User: The target is a bacterial metal-sulfur cluster assembly factor, and the binder is a nanobody. Both the structures and the binding outcomes discussed here come from computation; none of them has been measured in a laboratory. Residues are numbered sequentially along each chain.
Target sequence: MLSKDELLELIRPVIDPEVGFSIVDMGLIYEAAHNEDGTVNVTMTLTTPMCPLGPQIADEVVATLEKHPDISQATLQWSFSPSWNPATMASDEVKWAMGIFS
Starting nanobody: QVQLQESGGGVVGPGGSLRLACAFSGRKFSDFQLAWFRQTPGEERDFVAAIDTSGGKTSYGDFVEGRFTITRDNAKNTVNLQMNFLKPEDTADYYCAALDGGLTRRPKVYWGQGTQVTVSS

A model of the two together, with the target as the first chain:
């Protein structure tokens, strides 16, 4: 079974097309778990709840995970609680690029 | 084809000082914000300091505690990090970064290759 960190590395190539950074580095993946039956459950959020690119990003996450030989199926749930906050959830690089450090 | 090249790293004892330099080339330097980040093996890059395009606005990571100063020299196309009162926990690879927000819809960060700072007794 893959750990959460290993799942995040698989997802890292998925880019938010509006912002241009990995959704992992943006802190959009709240949870990822690999079950004993080979399925993966992902909980993620968006920069806003009304983001029209959500379905496209979700499809890419699922497709990317399902390429892995130990993952039989991936499912994704949306969560907007808590609200996405880049000051606490994003990597320092993303925070700097978004103007948080100056 | 922005290029960044760090220098000035080395080994110092606790309480010592180092001055890091980063040479920028390839684009108009005054269009870029500059920053220093640091990284230890297996960790993400941590923000150390940033300076805006004019040099009028600076910011620092909390761990800096007033010990480091970022400056830029637009005549030499360099950004510097003066590090004083160094502690063993400051041991890391230090990276120069440049932020291009002016010509694209997406911010683009350019990175140097890093310079090692080691603080040991």
């Amino acid at each position: 079974m893959l750990s959460k960190d290993e799942l995040l590395e698989l997802i890292r190539p998925v880019i938010d097309p509006e912002v241009g950074f990995s959704i992992v580095d943006m802190g959009l993946i709240y949870e990822a778990a690999h079950n004993e039956d080979g399925t993966v459950n992902v909980t993620m959020t968006l920069t806003t709840p009304m983001c029209p690119l959500g379905p496209q990003i979700a499809d890419e996450v699922v497709a990317t995970l399902e390429k892995h030989p130990d993952i039989s199926q991936a499912t994704l749930q949306w969560s907007f609680s808590p609200s996405w906050n880049p000051a606490t959830m994003a990597s320092d690089e993303v925070k700097w690029a978004m103007g948080i450090f100056s | 084809q922005v290029q960044l090249q760090e220098s000035g790293g080395g080994v110092v004892g606790p309480g010592g000082s180092l001055r890091l330099a980063c040479a920028f080339s390839g684009r108009k330097f005054s269009d870029f914000q500059l920053a220093w980040f640091r990284q230890t093996p297996g960790e993400e890059r941590d923000f150390v300091a940033a300076i805006d395009t004019s040099g009028g606005k600076t910011s620092y990571g909390d761990f800096v505690e007033g010990r480091f100063t970022i400056t830029r020299d637009n005549a030499k196309n360099t950004v510097n990090l003066q590090m004083n009162f160094l502690k063993p926990e400051d041991t890391a690879d230090y990276y120069c970064a440049a932020l291009d927000g002016g010509l694209t819809r997406r911010p683009k960060v350019y990175w140097g290759q890093g310079t090692q700072v080691t603080v040991s007794s």
The first variant combines L34M in CDR1 with G101R + P107W in CDR3. How does it compare with the start?

Expert: Predicted affinity rises, so all three swaps are carried forward. Pro107 touched only the target's Ala97 in the starting model. Trp107 covers much more, reaching the target's Val19, Phe21, Ala97 and Met98. Gly101 had no steady partner, whereas Arg101 hydrogen-bonds to the backbone of the target's Ala97. Residue 34 makes only slight contact with the target's Trp96 either way. A large aromatic side chain on a mostly nonpolar patch is a likely contributor, but the three swaps are not separated.

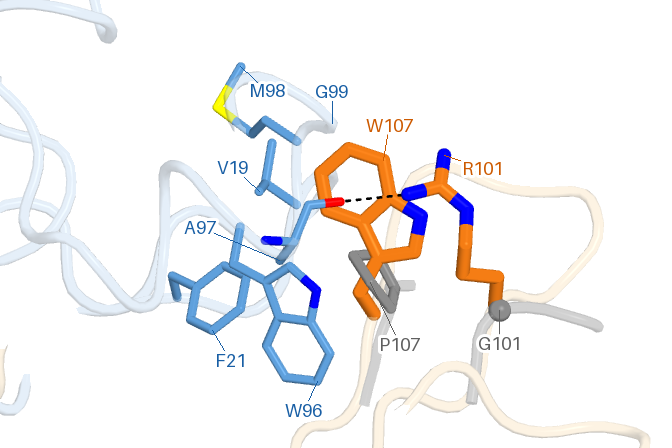
P107W and G101R beside the target's Val19, Phe21, Trp96 and Ala97, with old side chains in gray, new ones in orange and target residues in blue. Only one of the repeated predictions is pictured each time, with dashes for its possible hydrogen bonds; the text counts only contacts that most of the models share.

User: From that design, what does S59G + R101L do, with one swap in CDR2 and one in CDR3?

Expert: Predicted affinity falls sharply, and neither swap is kept. In the best design so far, the side chains of Ser59 and Arg101 hydrogen-bond to the target's backbone, at Phe101 and Ala97 respectively. The variant's own pose is too uncertain to read new contacts from. Still, neither glycine nor leucine has a polar side chain that could replace those bonds, which may explain the drop.

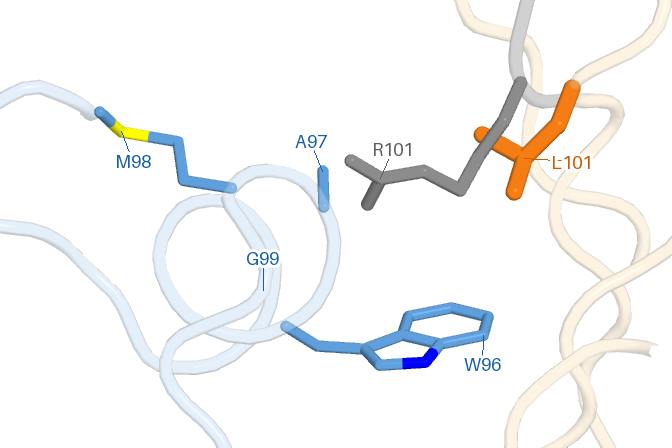
R101L near the target's Trp96, Ala97, Met98 and Gly99.

User: What about A35S in CDR1 with R106H + W107F in CDR3?

Expert: Predicted affinity falls by a large margin, so the best design so far is unchanged. There, Ala35 rests on the target's Trp96, Arg106 hydrogen-bonds to the backbone of Pro17 and also touches Glu18 and Val19, and Trp107 covers the nonpolar patch. The model does not settle on a reliable position for the variant, so the fate of those contacts is unknown. One possible reason is that serine brings a polar group to a spot where a small nonpolar side chain met an aromatic ring. The other two swaps could matter as much.

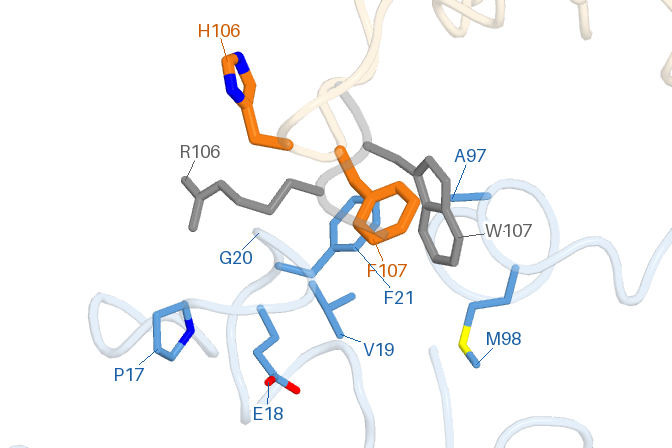
W107F and R106H, laid onto the earlier design's pose, near the target's Pro17, Glu18, Val19, Phe21 and Ala97.

User: Suppose A35S is paired with R105H in CDR3 instead?

Expert: Again predicted affinity drops steeply, and both swaps are set aside. Ala35 has the same contact with Trp96 as before, while Arg105 only brushes the target's Glu18 and Val19. The variant's placement is uncertain. Histidine usually carries less positive charge than arginine, so it may suit the acidic Glu18 less well. A35S has now appeared in two strongly weakened variants, though never alone.

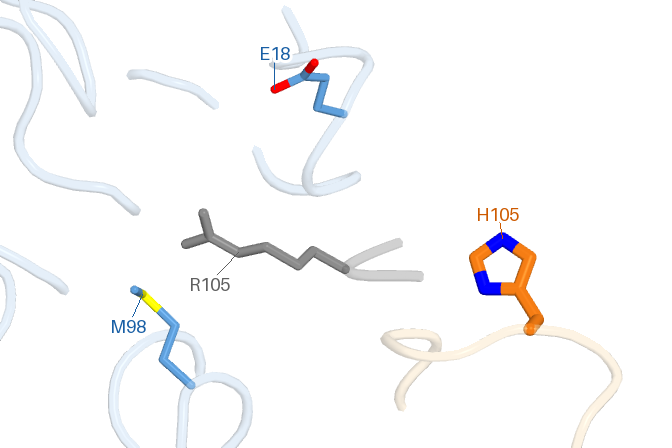
R105H, laid onto the earlier design's pose, near the target's Glu18 and Met98.

User: How does M34L + S59Q + W107L fare, with changes in all three CDRs?

Expert: Predicted affinity falls, though less severely than in the previous variant, and the best design so far stays in place. Gln59 keeps the hydrogen bond to the backbone of Phe101 and adds contact with that residue. Leu34 touches Trp96 as lightly as Met34 did. Leu107 still meets Phe21, Ala97 and Met98 but loses Val19, and the hydrogen bonds from Arg101 and Arg106 disappear as well. Leucine is smaller than tryptophan and not aromatic, so weaker coverage at 107 is a plausible cause.

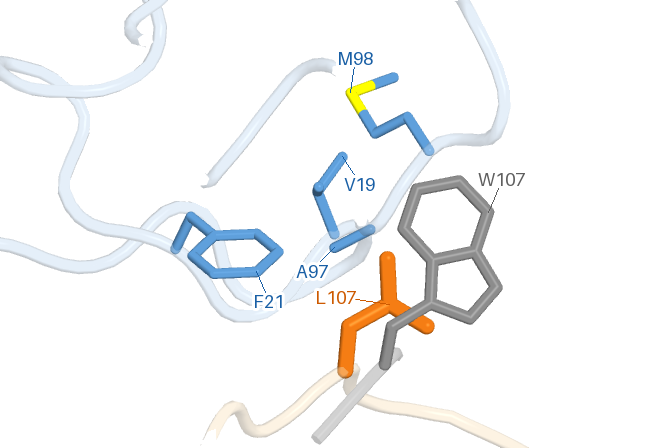
W107L near the target's Val19, Phe21, Ala97 and Met98.

User: And L99I + V109F, both in CDR3?

Expert: Predicted affinity falls a long way, and neither swap is carried on. Leu99 normally lies against the target's Trp96 and Ala97, and Val109 against Phe21 and Trp96. With no dependable pose for the variant, its replacement contacts can't be described. Phenylalanine is much bulkier than valine and may crowd this already occupied surface. Isoleucine is close to leucine in size but differs in shape, and its share of the loss is unresolved.

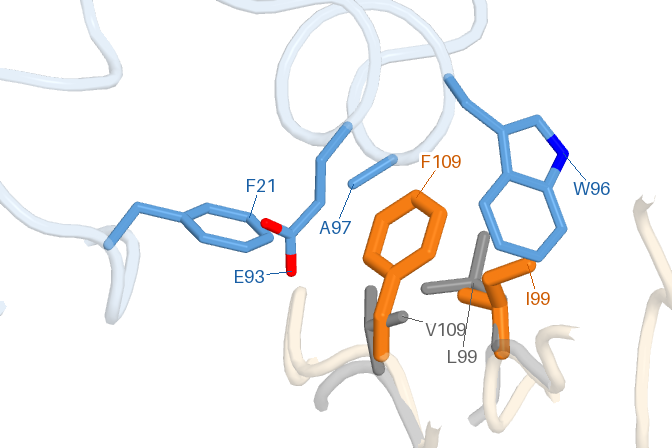
V109F and L99I, laid onto the earlier design's pose, near the target's Phe21, Glu93, Trp96 and Ala97.

User: What happens with A98L + L99F + R101G, a cluster of CDR3 swaps?

Expert: The result is a large fall in predicted affinity, so the best design so far holds. In it, the binder's Ala98 lightly touches Trp96, Leu99 covers Trp96 and the target's Ala97, and Arg101 bonds to the backbone of that same Ala97. The model is unsure where this variant sits. Glycine has no side chain with which to keep Arg101's bond, a likely cost, but the two bulkier replacements beside it may also contribute.

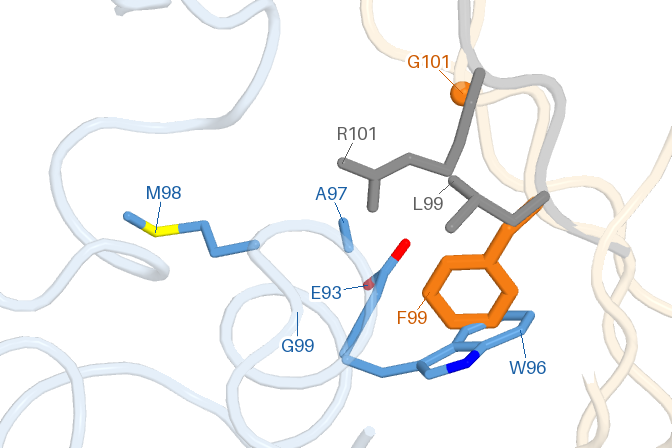
L99F and R101G, laid onto the earlier design's pose, near the target's Glu93, Trp96, Ala97 and Gly99.

User: Does K57Y in CDR2 with R106M + V109F in CDR3 change the picture?

Expert: Predicted affinity falls heavily, and all three swaps are dropped. Lys57 has only a slight contact with the target's Ser102. Arg106 does more, bonding to the backbone of Pro17 and touching Glu18 and Val19, while Val109 meets Phe21 and Trp96. The new contacts can't be trusted, because the pose is unclear. As with the earlier V109F variant, excess bulk at 109 is a reasonable suspicion, but not an isolated cause.

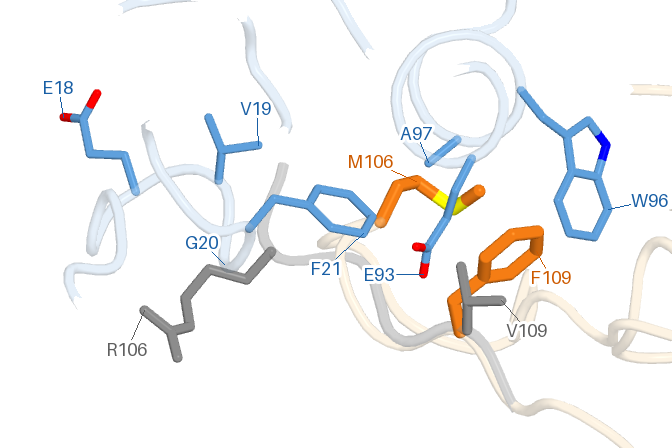
R106M and V109F, laid onto the earlier design's pose, near the target's Glu18, Val19, Phe21 and Trp96.

User: Now K57R in CDR2 with L99F in CDR3. What is the outcome?

Expert: Predicted affinity falls sharply, leaving the best design so far as it was. K57R keeps a positive charge at a position that only skims Ser102. L99F alters a more substantial contact, since Leu99 covers the target's Trp96 and Ala97. The variant has no reliable pose, but the bulkier aromatic ring may fit less well than leucine there. That would agree with the other L99F variant, although both include further swaps.

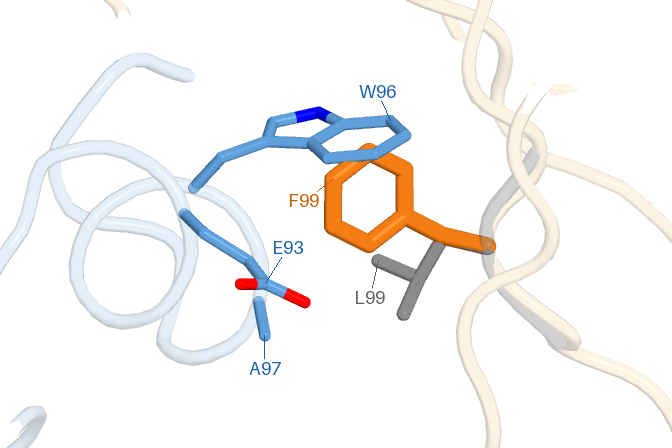
L99F, laid onto the earlier design's pose, near the target's Glu93, Trp96 and Ala97.

User: What if two neighbours in CDR1 change together, M34R + A35E?

Expert: Predicted affinity falls greatly, and neither swap is retained. Met34 grazes the target's Trp96, while Ala35 sits firmly against it. The variant's position is too uncertain to show what Arg34 and Glu35 would touch. Both swaps put charge where the side chains were nonpolar, and Glu35 is also much larger than alanine, so a poorer fit against Trp96 is the likely explanation.

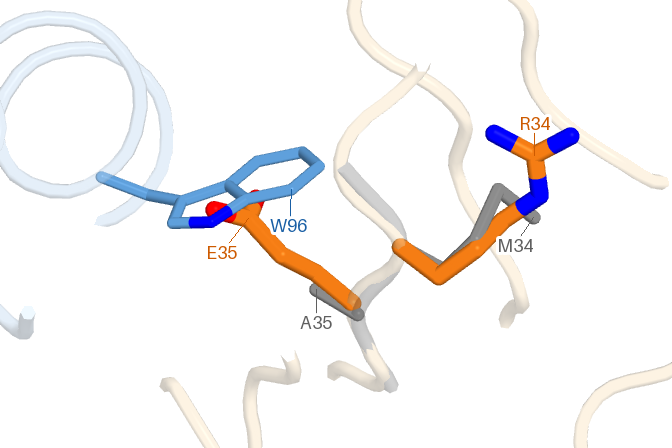
A35E and M34R, laid onto the earlier design's pose, near the target's Trp96.

User: How about Q33F in CDR1 with A97G + R106I in CDR3?

Expert: This variant also shows a large drop in predicted affinity, so the best design so far remains. Phe33 touches Trp96 no more than Gln33 did. Shrinking the binder's Ala97 to glycine reduces its contact with Trp96 to a light one. Ile106 loses the hydrogen bond to Pro17 and only skims Glu18, Val19 and Gly20, and Arg101's bond to the target's Ala97 is gone too. Glycine's missing side chain may account for part of the loss, but the swaps cannot be ranked.

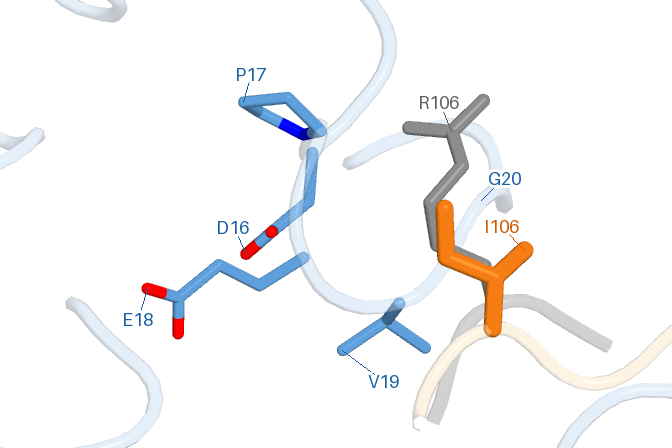
R106I near the target's Asp16, Pro17, Glu18, Val19 and Gly20.

User: Then S59T in CDR2 with A98L in CDR3?

Expert: Predicted affinity falls, a plain loss rather than a drastic one, and both swaps are left out. Thr59 touches the target's Phe101 but no longer hydrogen-bonds to its backbone as Ser59 did. Leu98 contacts Trp96 as faintly as Ala98. Arg106's bond to Pro17 is also absent. Threonine still has a hydroxyl group, but its extra bulk may disfavor the serine's bonding arrangement.

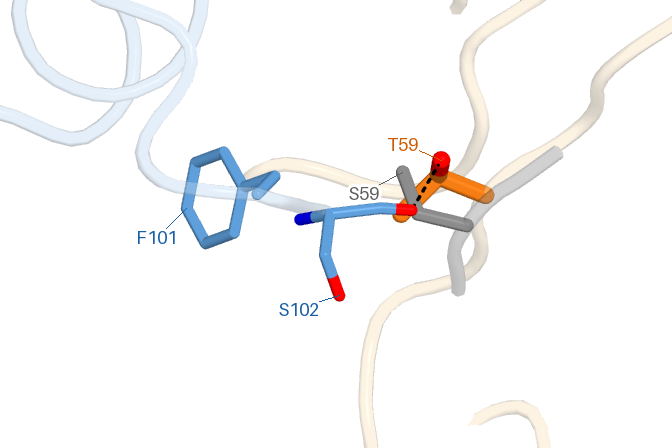
S59T near the target's Phe101 and Ser102.

User: What does S59A + R105T do, touching CDR2 and CDR3?

Expert: Predicted affinity falls by a wide margin, and the best design so far is kept. Ser59 provides the bond to Phe101's backbone, and Arg105 lies loosely near Glu18 and Val19. The model gives no trustworthy placement for the variant. Alanine cannot make serine's side-chain hydrogen bond, and threonine lacks arginine's positive charge near the acidic Glu18. Either loss could contribute.

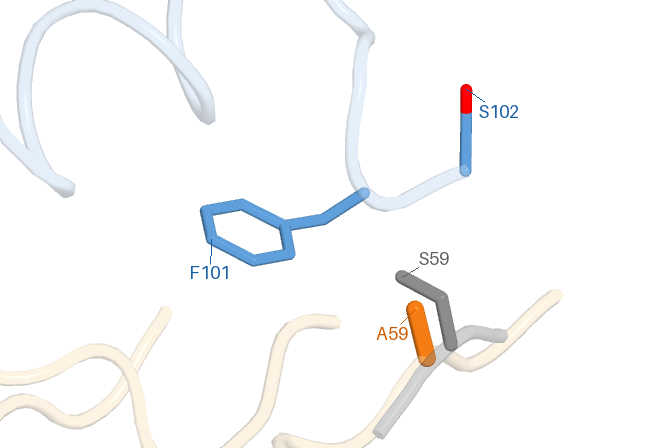
S59A near the target's Phe101 and Ser102.

User: And Q33M in CDR1 with A97L + L99R in CDR3?

Expert: Predicted affinity falls very substantially, so none of these swaps moves forward. All three positions face Trp96: Gln33 lightly, the binder's Ala97 and Leu99 more fully, with Leu99 also meeting the target's Ala97. The resulting pose is unreliable. Replacing nonpolar Leu99 with charged arginine is a plausible source of trouble on this surface, but the larger leucine at 97 could be another.

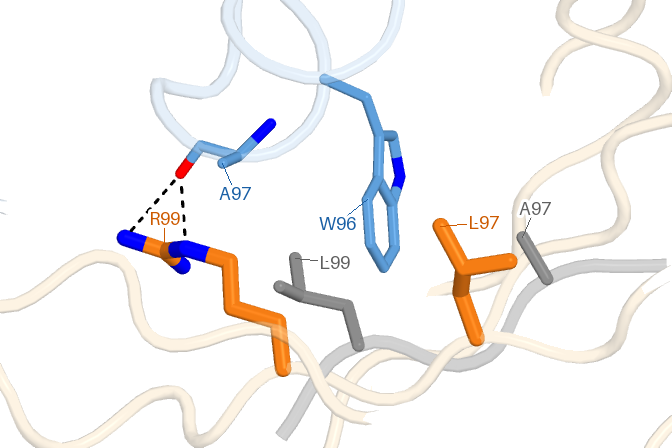
L99R and A97L near the target's Trp96 and Ala97.

User: What about W107F + V109I, both in CDR3?

Expert: Predicted affinity rises, and both swaps join the best design so far. Phe107 gives up Trp107's contact with Met98 but keeps Val19, Phe21 and the target's Ala97, and its backbone now hydrogen-bonds to the backbone of Val19. Ile109 retains Phe21 and Trp96 and adds Glu93. Isoleucine is slightly larger than valine without phenylalanine's bulk, which may help it fill the surface. The pair's separate effects are unknown.

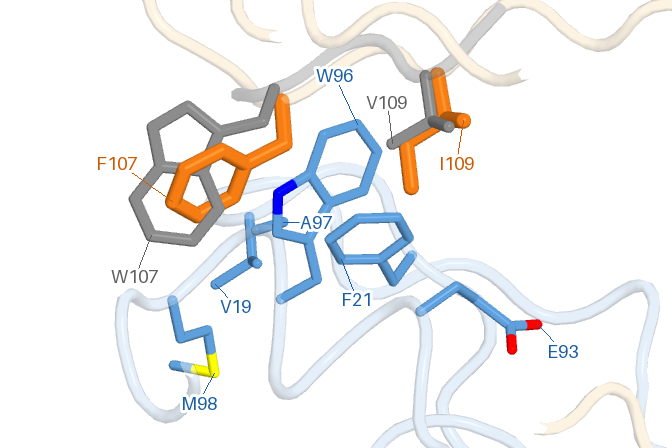
W107F and V109I near the target's Val19, Phe21, Glu93, Trp96 and Ala97.

User: From this updated design, how does Q33E in CDR1 with R106P in CDR3 perform?

Expert: Predicted affinity rises again, and both swaps are adopted. Gln33 only skimmed Trp96; Glu33 hydrogen-bonds to it and makes fuller contact. Pro106 gives up Arg106's bond to Pro17 and rests only lightly near Pro17, Glu18, Val19 and Gly20. The gain at Glu33 may outweigh that loss. In this pairing, at least, the Arg106 bond is dispensable.

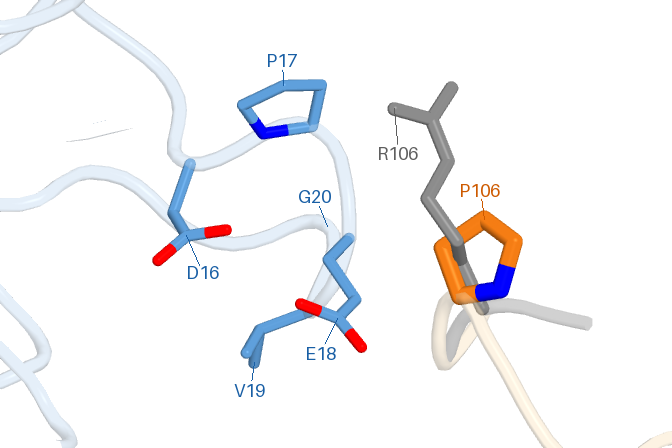
R106P near the target's Asp16, Pro17, Glu18, Val19 and Gly20.

User: What follows from P106Y + F107S, again in CDR3?

Expert: Predicted affinity falls sharply, and the best design so far is unchanged. Tyr106 has no steady contact with the target. Ser107 keeps only Phe21, losing Val19, the target's Ala97 and the backbone bond to Val19. Serine is small and polar, so it probably covers this nonpolar patch poorly, although P106Y may add to the damage.

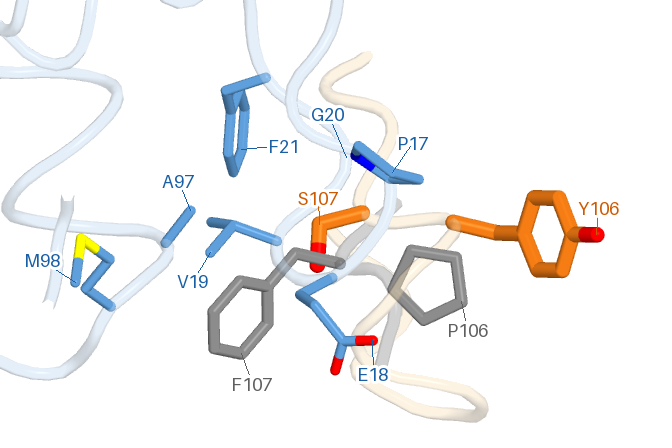
F107S and P106Y near the target's Pro17, Val19, Phe21, Ala97 and Met98.

User: Which design is the overall best, and what does this target want from a binder?

Expert: The overall best is the design carrying Q33E + L34M + G101R + R106P + P107F + V109I relative to the start. Its predicted affinity is far higher than the starting nanobody's.
Final nanobody: QVQLQESGGGVVGPGGSLRLACAFSGRKFSDFEMAWFRQTPGEERDFVAAIDTSGGKTSYGDFVEGRFTITRDNAKNTVNLQMNFLKPEDTADYYCAALDRGLTRPFKIYWGQGTQVTVSS

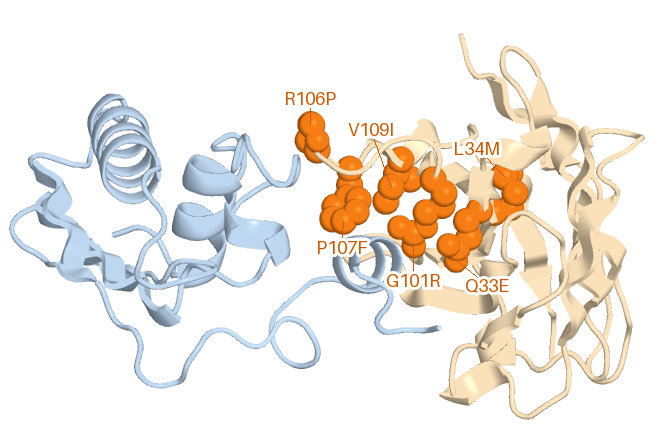
The whole final complex, with the target in pale blue, the binder in pale orange and the side chains that differ from the start as orange spheres.

The predictions favor a binder built around the target's Trp96, with support from Phe21, Ala97 and Phe101. Every variant combines swaps, so these lessons remain tentative.

Against Trp96, they favor small, nonpolar alanine at binder positions 35 and 97, and leucine at 99. Serine or glutamate at 35, glycine or leucine at 97, and isoleucine, phenylalanine or arginine at 99 appear only in weakened variants. Glutamate at 33 looks useful for its hydrogen bond to Trp96.

Position 107 seems to want an aromatic side chain: tryptophan and phenylalanine both occur in improved designs, though phenylalanine also occurs in one weakened variant. Leucine and serine there accompany losses. At 109, valine or isoleucine looks safer than phenylalanine.

For polar contacts, keep Ser59 for Phe101's backbone and Arg101 for the backbone of the target's Ala97. Arg105, near Glu18, is also best left alone. Position 106 is less clear: arginine and proline both appear in strong designs, while histidine, methionine, isoleucine and tyrosine appear only in weakened ones.

Avoid putting bulk or charge into the close contacts around Trp96 without a matching partner. One question stays open: the binder's Asp46 sits near the like-charged Asp92 of the target, and no variant tests a change there.